# Mutations at the interface between a nanobody and MhqA

The target is MhqA, a putative ring-cleaving dioxygenase. The binding site centres on a strand carrying Tyr131, Phe132 and Phe133, together with loops spanning Gly115 to Leu119 and Pro135 to Asn136. Charged target residues, including Glu26, Arg83 and Lys89, lie around it.

The binder is a 124-residue nanobody, numbered sequentially rather than by an antibody scheme. All structures and outcomes described here are computed, and none comes from an assay.

## 1. P32I and V101T

The target sequence and starting binder underlie every comparison that follows.

Target: MNDLANHPVKLGGVHHAAYRCRDAKETVEWYQRVLGMDYTSAFSEDHVPSTGEYDPYMHVFLDAGNGNILAFFELPNQKDMGRDENTPKWVQHLAFRVASEEELLAAKEHVEGLGIDVLGPTHHGIFKSIYFFDPNGHRVELAADIGTDEQYAELKRVAMPMLDEWSETKKAPRHADWLHEIARKEHNL

Starting binder: QVQLQESGGGLVQAGGSLRLSCAASEHTVIFPNVGWFRQAPGKEREFVAAINLSVNRTYYADSVKGRFTISRDNAKRTQYLQMSSLKPEDTAVYYCAASEVLYDVDKFSEADYWGQGTQVTVSS

The two are predicted to dock like this:
Amino acid sequence: MNDLANHPVKLGGVHHAAYRCRDAKETVEWYQRVLGMDYTSAFSEDHVPSTGEYDPYMHVFLDAGNGNILAFFELPNQKDMGRDENTPKWVQHLAFRVASEEELLAAKEHVEGLGIDVLGPTHHGIFKSIYFFDPNGHRVELAADIGTDEQYAELKRVAMPMLDEWSETKKAPRHADWLHEIARKEHNL
Amino acid sequence: QVQLQESGGGLVQAGGSLRLSCAASEHTVIFPNVGWFRQAPGKEREFVAAINLSVNRTYYADSVKGRFTISRDNAKRTQYLQMSSLKPEDTAVYYCAASEVLYDVDKFSEADYWGQGTQVTVSS
């Protein structure tokens, strides 16, 4: 049964997502320049309270639009930033919404004009995306929805069958193949 | 698969100049780092120059600072190495490199893509 309407947890949205950065000032200035994010706050400590060890951090906060916050930690006394070597490079990323395909293309032109290598636009059937890296090696996506209400409704309808079959087989279920066909047609003109 | 292709190598007199070019065969991946390495006969491959494309910052080996300039044409996704005031010691096979991950200059050998190399010979 669908009990989500009566769920005791009432989320108001994503408050923030936090990632590590190599340099807090460079990161803040990059997101301001490249994505127009407003730098809103920071806090810092020099010592781990439980142990007293000197291990300073800087924690910076950027407005990512619509009440969403992107935050970073700089940790100069820790080992260099790494990534999960067991996860393919294309999996982990940060995706931000842009309002339209026209705005997506304007963003691409802006980012490339700053000297940044940009992949896309890539057609995902119901949205289009561009991708690039921030100065920390984080993969950044900008995405513009292009799908119809009917397409989104169909994806909702088949979402649980997709998940149940995947859980049983670990093979790609075929309930949403029309999505891949739209994307293929756009690439094979 | 992405392949890198160098061009512009050759024979040049000491004091002369050459411009090397490197282009990728396709546009299916992002390169946060691009650069150049070289290998002289009997020596290990060594770092020459690199660009971090996320911040458009250039890096040079001490042996080439002031003489070599790395640059990038973003529209063509091509990096260049302008070599000036060439010396016989610059004689080497020059390799183009690119990476799908950011590397500090200290991790030169960890690039994901390498060209076949182009010979530069500087005569005295």
């Amino acid at each position: 049964m669908n009990d989500l309407a009566n769920h005791p947890v009432k989320l108001g949205g994503v408050h923030h997502a936090a990632y590590r950065c190599r340099d807090a000032k460079e990161t803040v200035e990059w997101y301001q320049r490249v994505l127009g994010m407003d730098y809103t706050s920071a806090f810092s400590e020099d010592h781990v309270p439980s142990t007293g060890e000197y291990d300073p951090y800087m924690h910076v906060f950027l407005d990512a639009g619509n009440g969403n916050i992107l935050a970073f930690f700089e940790l100069p006394n820790q080992k260099d930033m790494g990534r999960d070597e067991n996860t393919p490079k294309w999996v982990q990323h940060l995706a931000f919404r842009v309002a339209s395909e026209e705005e997506l293309l304007a963003a691409k032109e802006h980012v490339e004009g700053l000297g940044i290598d940009v992949l896309g636009p890539t057609h995902h059937g119901i949205f289009k995306s561009i991708y690039f890296f921030d100065p920390n090696g984080h993969r950044v996506e900008l995405a513009a929805d292009i799908g119809t209400d009917e397409q989104y409704a169909e994806l909702k309808r088949v979402a649980m069958p997709m998940l149940d079959e995947w859980s049983e087989t670990k093979k790609a279920p075929r309930h949403a193949d029309w999505l891949h066909e739209i994307a293929r047609k756009e690439h094979n003109l | 698969q992405v392949q890198l292709q160098e061009s512009g190598g050759g024979l040049v007199q000491a004091g002369g100049s050459l411009r090397l070019s490197c282009a990728a065969s396709e546009h299916t991946v992002i390169f946060p780092n691009v650069g150049w390495f070289r290998q002289a006969p009997g020596k290990e491959r060594e770092f020459v120059a690199a660009i971090n494309l996320s911040v458009n910052r250039t890096y040079y080996a001490d042996s080439v600072k002031g003489r070599f300039t790395i640059s990038r044409d973003n529209a063509k996704r091509t990096q260049y190495l302008q070599m000036s005031s060439l010396k016989p010691e610059d004689t080497a096979v020059y390799y183009c490199a690119a990476s799908e991950v950011l590397y500090d200059v200290d991790k030169f050998s960890e690039a994901d893509y390498w060209g076949q190399g182009t010979q530069v010979t500087v005569s005295s």

Applied to the starting binder, P32I in CDR1 and V101T in CDR3 are predicted to be highly beneficial for binding. Ile32 rests against target Phe133, as the proline did. Thr101 stays against target Arg83, but its hydroxyl now hydrogen-bonds to target Lys89, which valine could only touch. Framework Asn74 also gains hydrogen bonds to the target backbone at Glu112 and Ile116. A polar group plausibly suits this charged edge, although neither mutation is isolated. Both are carried forward.

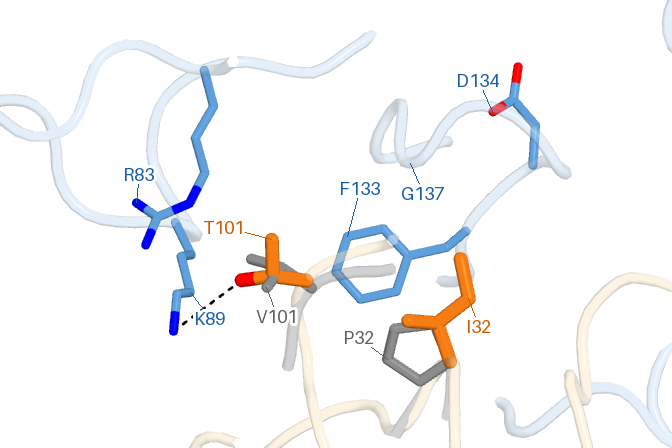
V101T and P32I near target Arg83, Lys89 and Phe133, with old side chains in gray, new ones in orange and target residues in blue. These views use one predicted model apiece and draw its polar contacts as dashes; the text counts only contacts that most of the models share.

## 2. L53R

L53R, in CDR2, gives a much worse predicted binder than the best design so far. Leu53 only grazes target Gly115, Ile116 and Asp117. Arginine might seem a natural partner for the aspartate, yet the complex can no longer be modelled with confidence, so the cause is unclear. Leucine stays.

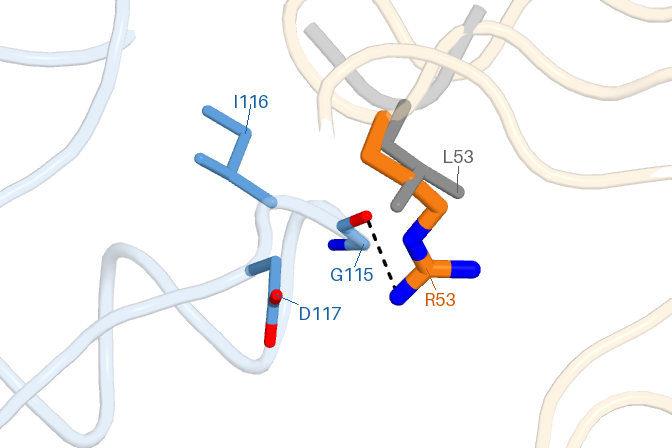
L53R beside target Gly115, Ile116 and Asp117.

## 3. I30M, L53Y and D104M

With I30M, L53Y and D104M installed, the binder is expected to prove far inferior. No reliable arrangement emerges. Before mutation, CDR1 Ile30 lies against target Asp117, Leu119 and Tyr131 to Phe133, Leu53 makes glancing contact, and CDR3 Asp104 forms a salt bridge with target Arg22. Disturbed packing or the lost charge could be responsible, and all three mutations are discarded.

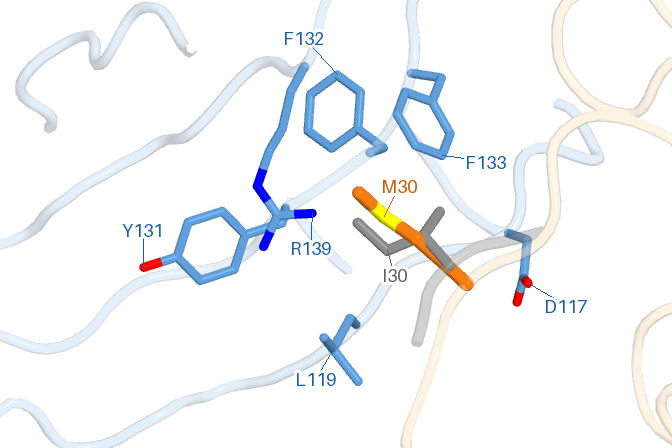
I30M among target Asp117, Leu119, Tyr131, Phe132 and Phe133.

## 4. F31N

The F31N variant's affinity is estimated to be far lower than that of the best design so far. This CDR1 position hydrogen-bonds to target Asp117 through its backbone, and asparagine preserves that bond. Framework Arg77 even gains a salt bridge with target Glu112. The contacts do not explain the loss; the phenyl ring may support the loop's shape, and it is retained.

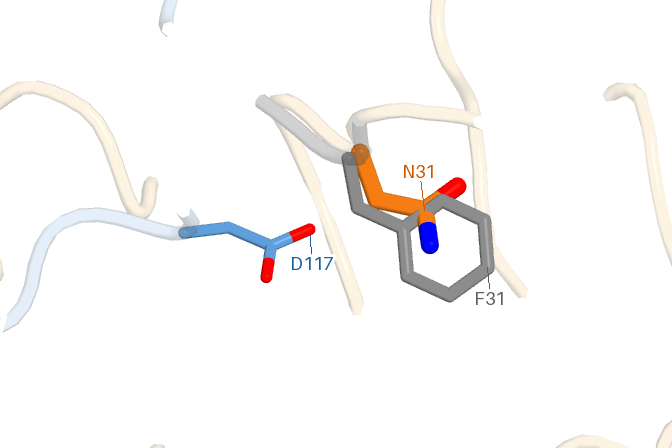
F31N beside target Asp117.

## 5. N52E

Applied to this binder, N52E in CDR2 is predicted to be beneficial. Asn52 has no stable partner, whereas glutamate forms a salt bridge with target Arg22. Binder Asp104 loses its own bridge to that arginine, and binder Arg57 now lies near its like charge. The new pairing apparently outweighs these costs, and N52E is carried forward.

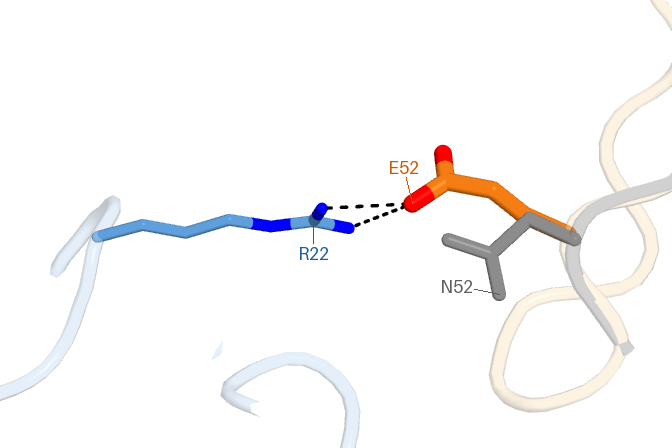
N52E beside target Arg22.

## 6. H27S, I32K and T101S

H27S, I32K and T101S together give a much worse predicted binder. In CDR1, Ser27 loses the histidine's hydrogen bond to the backbone of target Val118 and scarcely reaches Leu119. Lys32 keeps contact with target Phe133 and adds a hydrogen bond to the Pro135 backbone, but brings positive charge near Arg22. Ser101 loses the hydrogen bond to target Lys89. Repulsion and lost contacts may both contribute, and none of the mutations is kept.

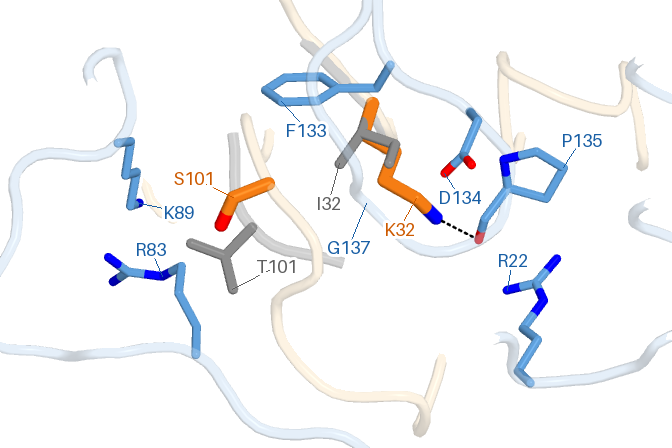
I32K and T101S near target Arg22, Lys89, Phe133 and Pro135.

## 7. T28D, V29Q and S54D

With T28D, V29Q and S54D installed, the binder is expected to prove far inferior. Its position on the target becomes uncertain. Thr28 and Val29 of CDR1 only brush the target, but CDR2 Ser54 sits against target Pro135 and hydrogen-bonds through its backbone to target Trp30. A carboxylate may fit poorly there, though its effect is not isolated. The set is dropped.

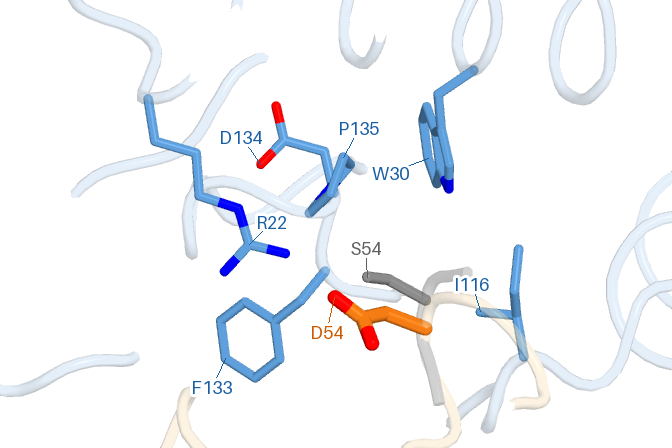
S54D near target Trp30, Phe133, Asp134 and Pro135.

## 8. E52D and E110G

The affinity of the variant with E52D and E110G is estimated to be lower than that of the best design so far. Asp52 keeps the negative charge but loses the salt bridge to target Arg22, presumably because it is one methylene shorter. Binder Val55 also leaves target Glu26. CDR3 position 110 makes no lasting contact in either form, although glycine could loosen the loop. Both glutamates stay.

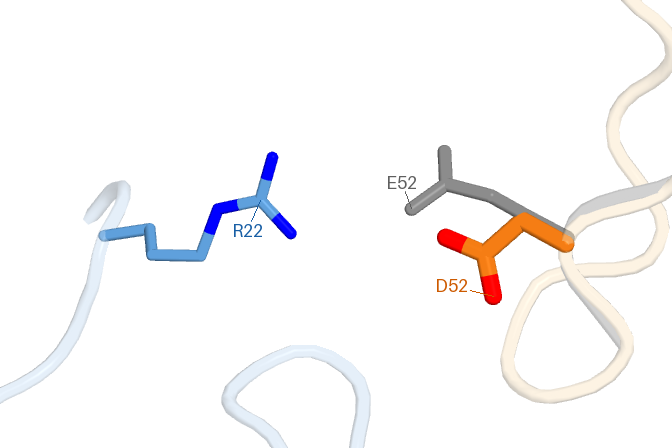
E52D beside target Arg22.

## 9. I30L and S54H

Applied to this binder, I30L and S54H are predicted to be highly detrimental. No dependable model of the complex results. Leucine moves the branch point of a side chain nestled against the target's aromatic strand, while histidine adds bulk beside target Trp30 and Pro135. Either could spoil a close fit, and neither is retained.

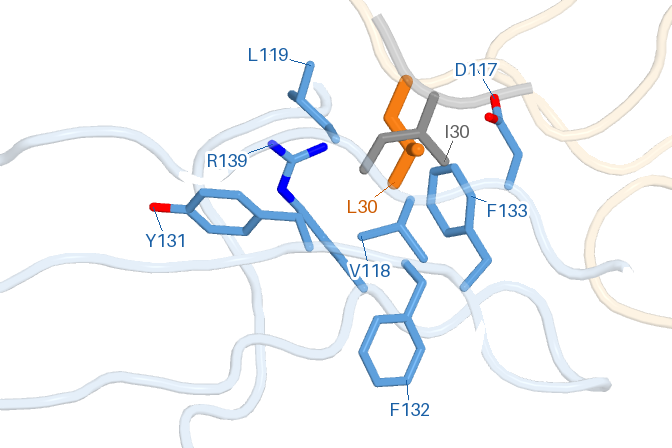
I30L among target Asp117, Leu119, Tyr131, Phe132 and Phe133.

## 10. F31Y and L102W

F31Y with L102W gives a worse predicted binder. Tyr31 preserves the backbone bond to target Asp117. In CDR3, Leu102 lies against target Asn136 and Gly137, whereas tryptophan leans on Arg22 instead, perhaps because it is too large for the original space. Binder Val55 loses contact with target Glu26. The blame cannot be apportioned, and the pair is set aside.

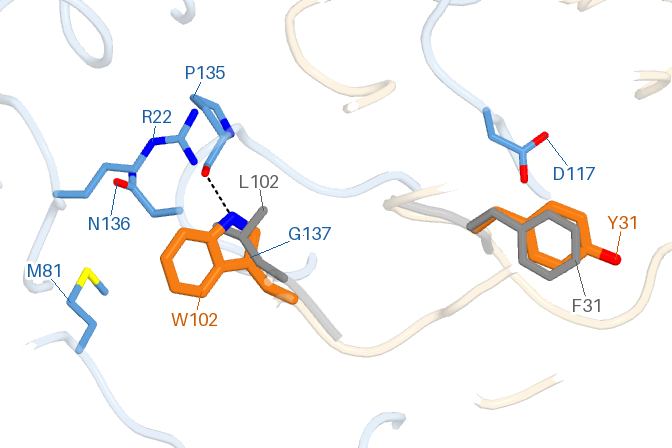
L102W and F31Y near target Arg22, Asp117, Asn136 and Gly137.

## 11. I30Y

With I30Y installed, the binder is expected to prove inferior. Tyrosine still meets target Leu119 and Tyr131 to Phe133, and adds a hydrogen bond to Arg139, but loses contact with Asp117. Binder Glu100 gains contact with target Phe133 and a salt bridge to Arg139. The added polar contacts do not compensate, which suggests that isoleucine's compact shape matters more here. Ile30 stays.

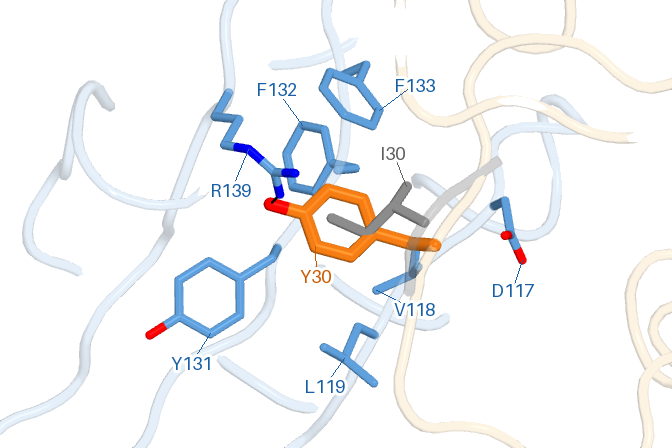
I30Y among target Asp117, Leu119, Tyr131, Phe133 and Arg139.

## 12. F31Y and N56D

The affinity of the variant with F31Y and N56D is estimated to be far lower than that of the best design so far. Tyr31 keeps its backbone bond to target Asp117, and CDR2 Asp56 skims target Leu114 as asparagine did. Elsewhere, binder His27 loses target Val118 and Leu119, binder Arg77 moves against Asp117 and Val118, and binder Asn74 loses its bond to Glu112. This rearrangement may be costly, but cannot be traced to either mutation. Both are discarded.

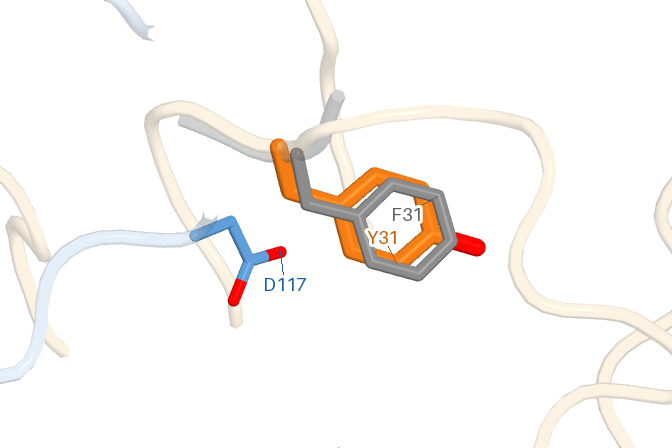
F31Y beside target Asp117.

## 13. N56G

Applied to this binder, N56G is predicted to be roughly neutral. Glycine gives up a marginal contact with target Leu114, while binder His27 gains a hydrogen bond to target Asp117 and binder Leu102 touches target Arg22. The asparagine side chain appears dispensable, and the best design so far is unchanged.

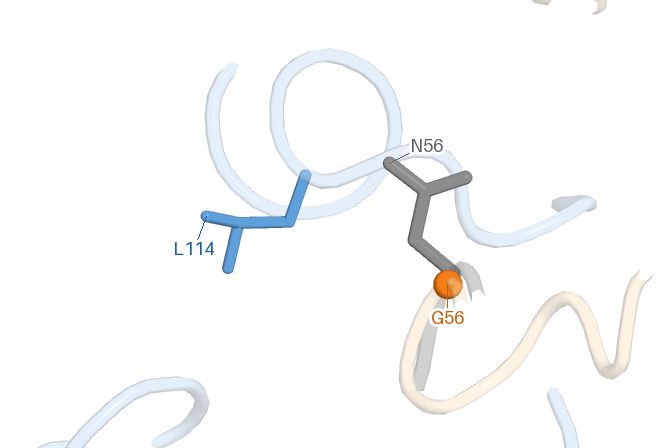
N56G near target Leu114.

## 14. N33Q, N56G and K107E

N33Q, N56G and K107E together give a better predicted binder. Neither Gln33 in CDR1 nor Gly56 holds a steady target contact. In CDR3, the previously unengaged Lys107 becomes a glutamate that forms a salt bridge with target Arg83. Binder Ser54 gains hydrogen bonds to the target backbone at Phe133 and Asp134, and His27 gains one to Asp117, while binder Arg72 loses Asp117 and Glu100 loses Lys89. Since N56G alone is about neutral, the charge reversal is an attractive explanation, but it is not separated from N33Q. All three are carried forward.

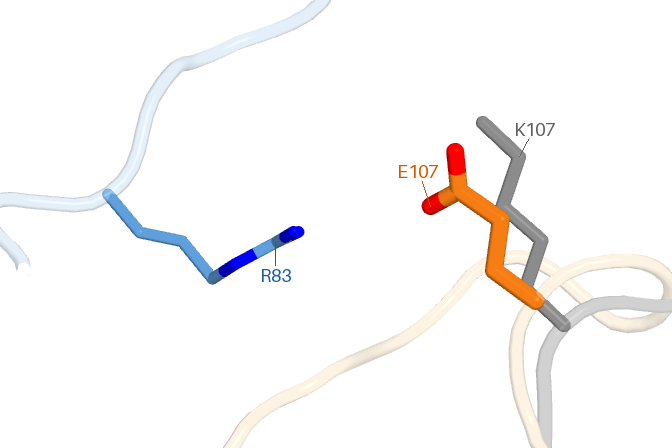
K107E beside target Arg83.

## 15. I32P and T101V

With I32P and T101V installed, restoring the starting residues, the binder is expected to prove inferior. Position 32 still touches target Phe133. Val101 contacts target Arg83 and Lys89, whereas Thr101 in this background contacts only Arg83, and binder Arg72 regains its bridge to target Asp117. These contacts do not explain the decline, so the pair's value probably extends beyond the earlier hydrogen bond to Lys89. Ile32 and Thr101 are retained.

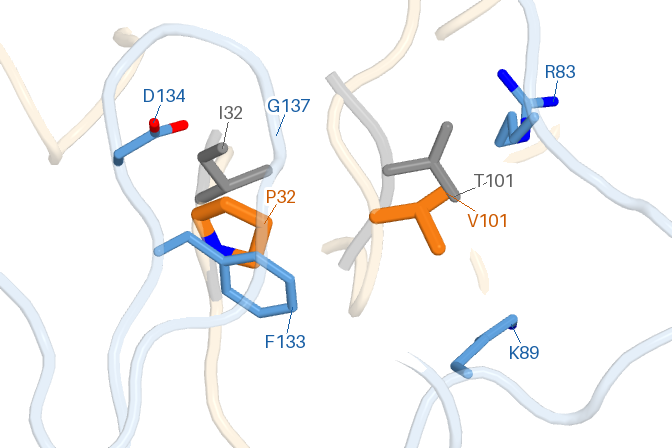
T101V and I32P near target Arg83, Lys89 and Phe133.

## What the predictions favor at this site

The best design overall is design 14, carrying P32I, N33Q, N52E, N56G, V101T and K107E. It is predicted to bind far better than the starting nanobody, with a confidently modelled interface.

Final binder: QVQLQESGGGLVQAGGSLRLSCAASEHTVIFIQVGWFRQAPGKEREFVAAIELSVGRTYYADSVKGRFTISRDNAKRTQYLQMSSLKPEDTAVYYCAASETLYDVDEFSEADYWGQGTQVTVSS

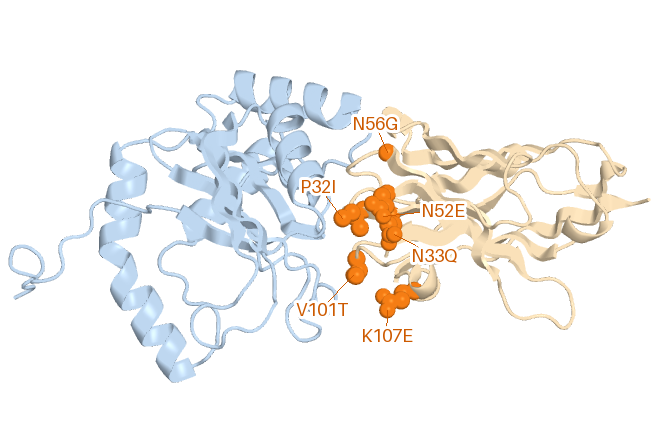
The final complex, with the target in pale blue, the binder in pale orange and side chains that differ from the start as orange spheres.

At the centre, the predictions favor compact hydrophobic side chains: binder Ile30 against target Leu119 and Tyr131 to Phe133, and binder Ile32 against Phe133, the latter supported only jointly with Thr101 beside target Arg83. Binder His27, Ser54 and Asn74 supply hydrogen bonds to the target backbone, and Phe31 appears worth keeping although its hydrogen bond needs no side chain.

At the edges, they favor complementary charges with enough reach: binder Glu52 for target Arg22 and, less certainly, Glu107 for Arg83. Binder Arg57 and Arg77 pair with target Glu26 and Asp117, while position 56 tolerates glycine.

The clearest mutations to avoid are tyrosine at binder position 30, asparagine at 31 and arginine at 53. Evidence from combined mutations also argues against lysine at 32, aspartate at 52, larger or charged residues at 54 and tryptophan at 102. Additional contacts alone do not ensure better predicted binding, particularly when they disturb the central fit.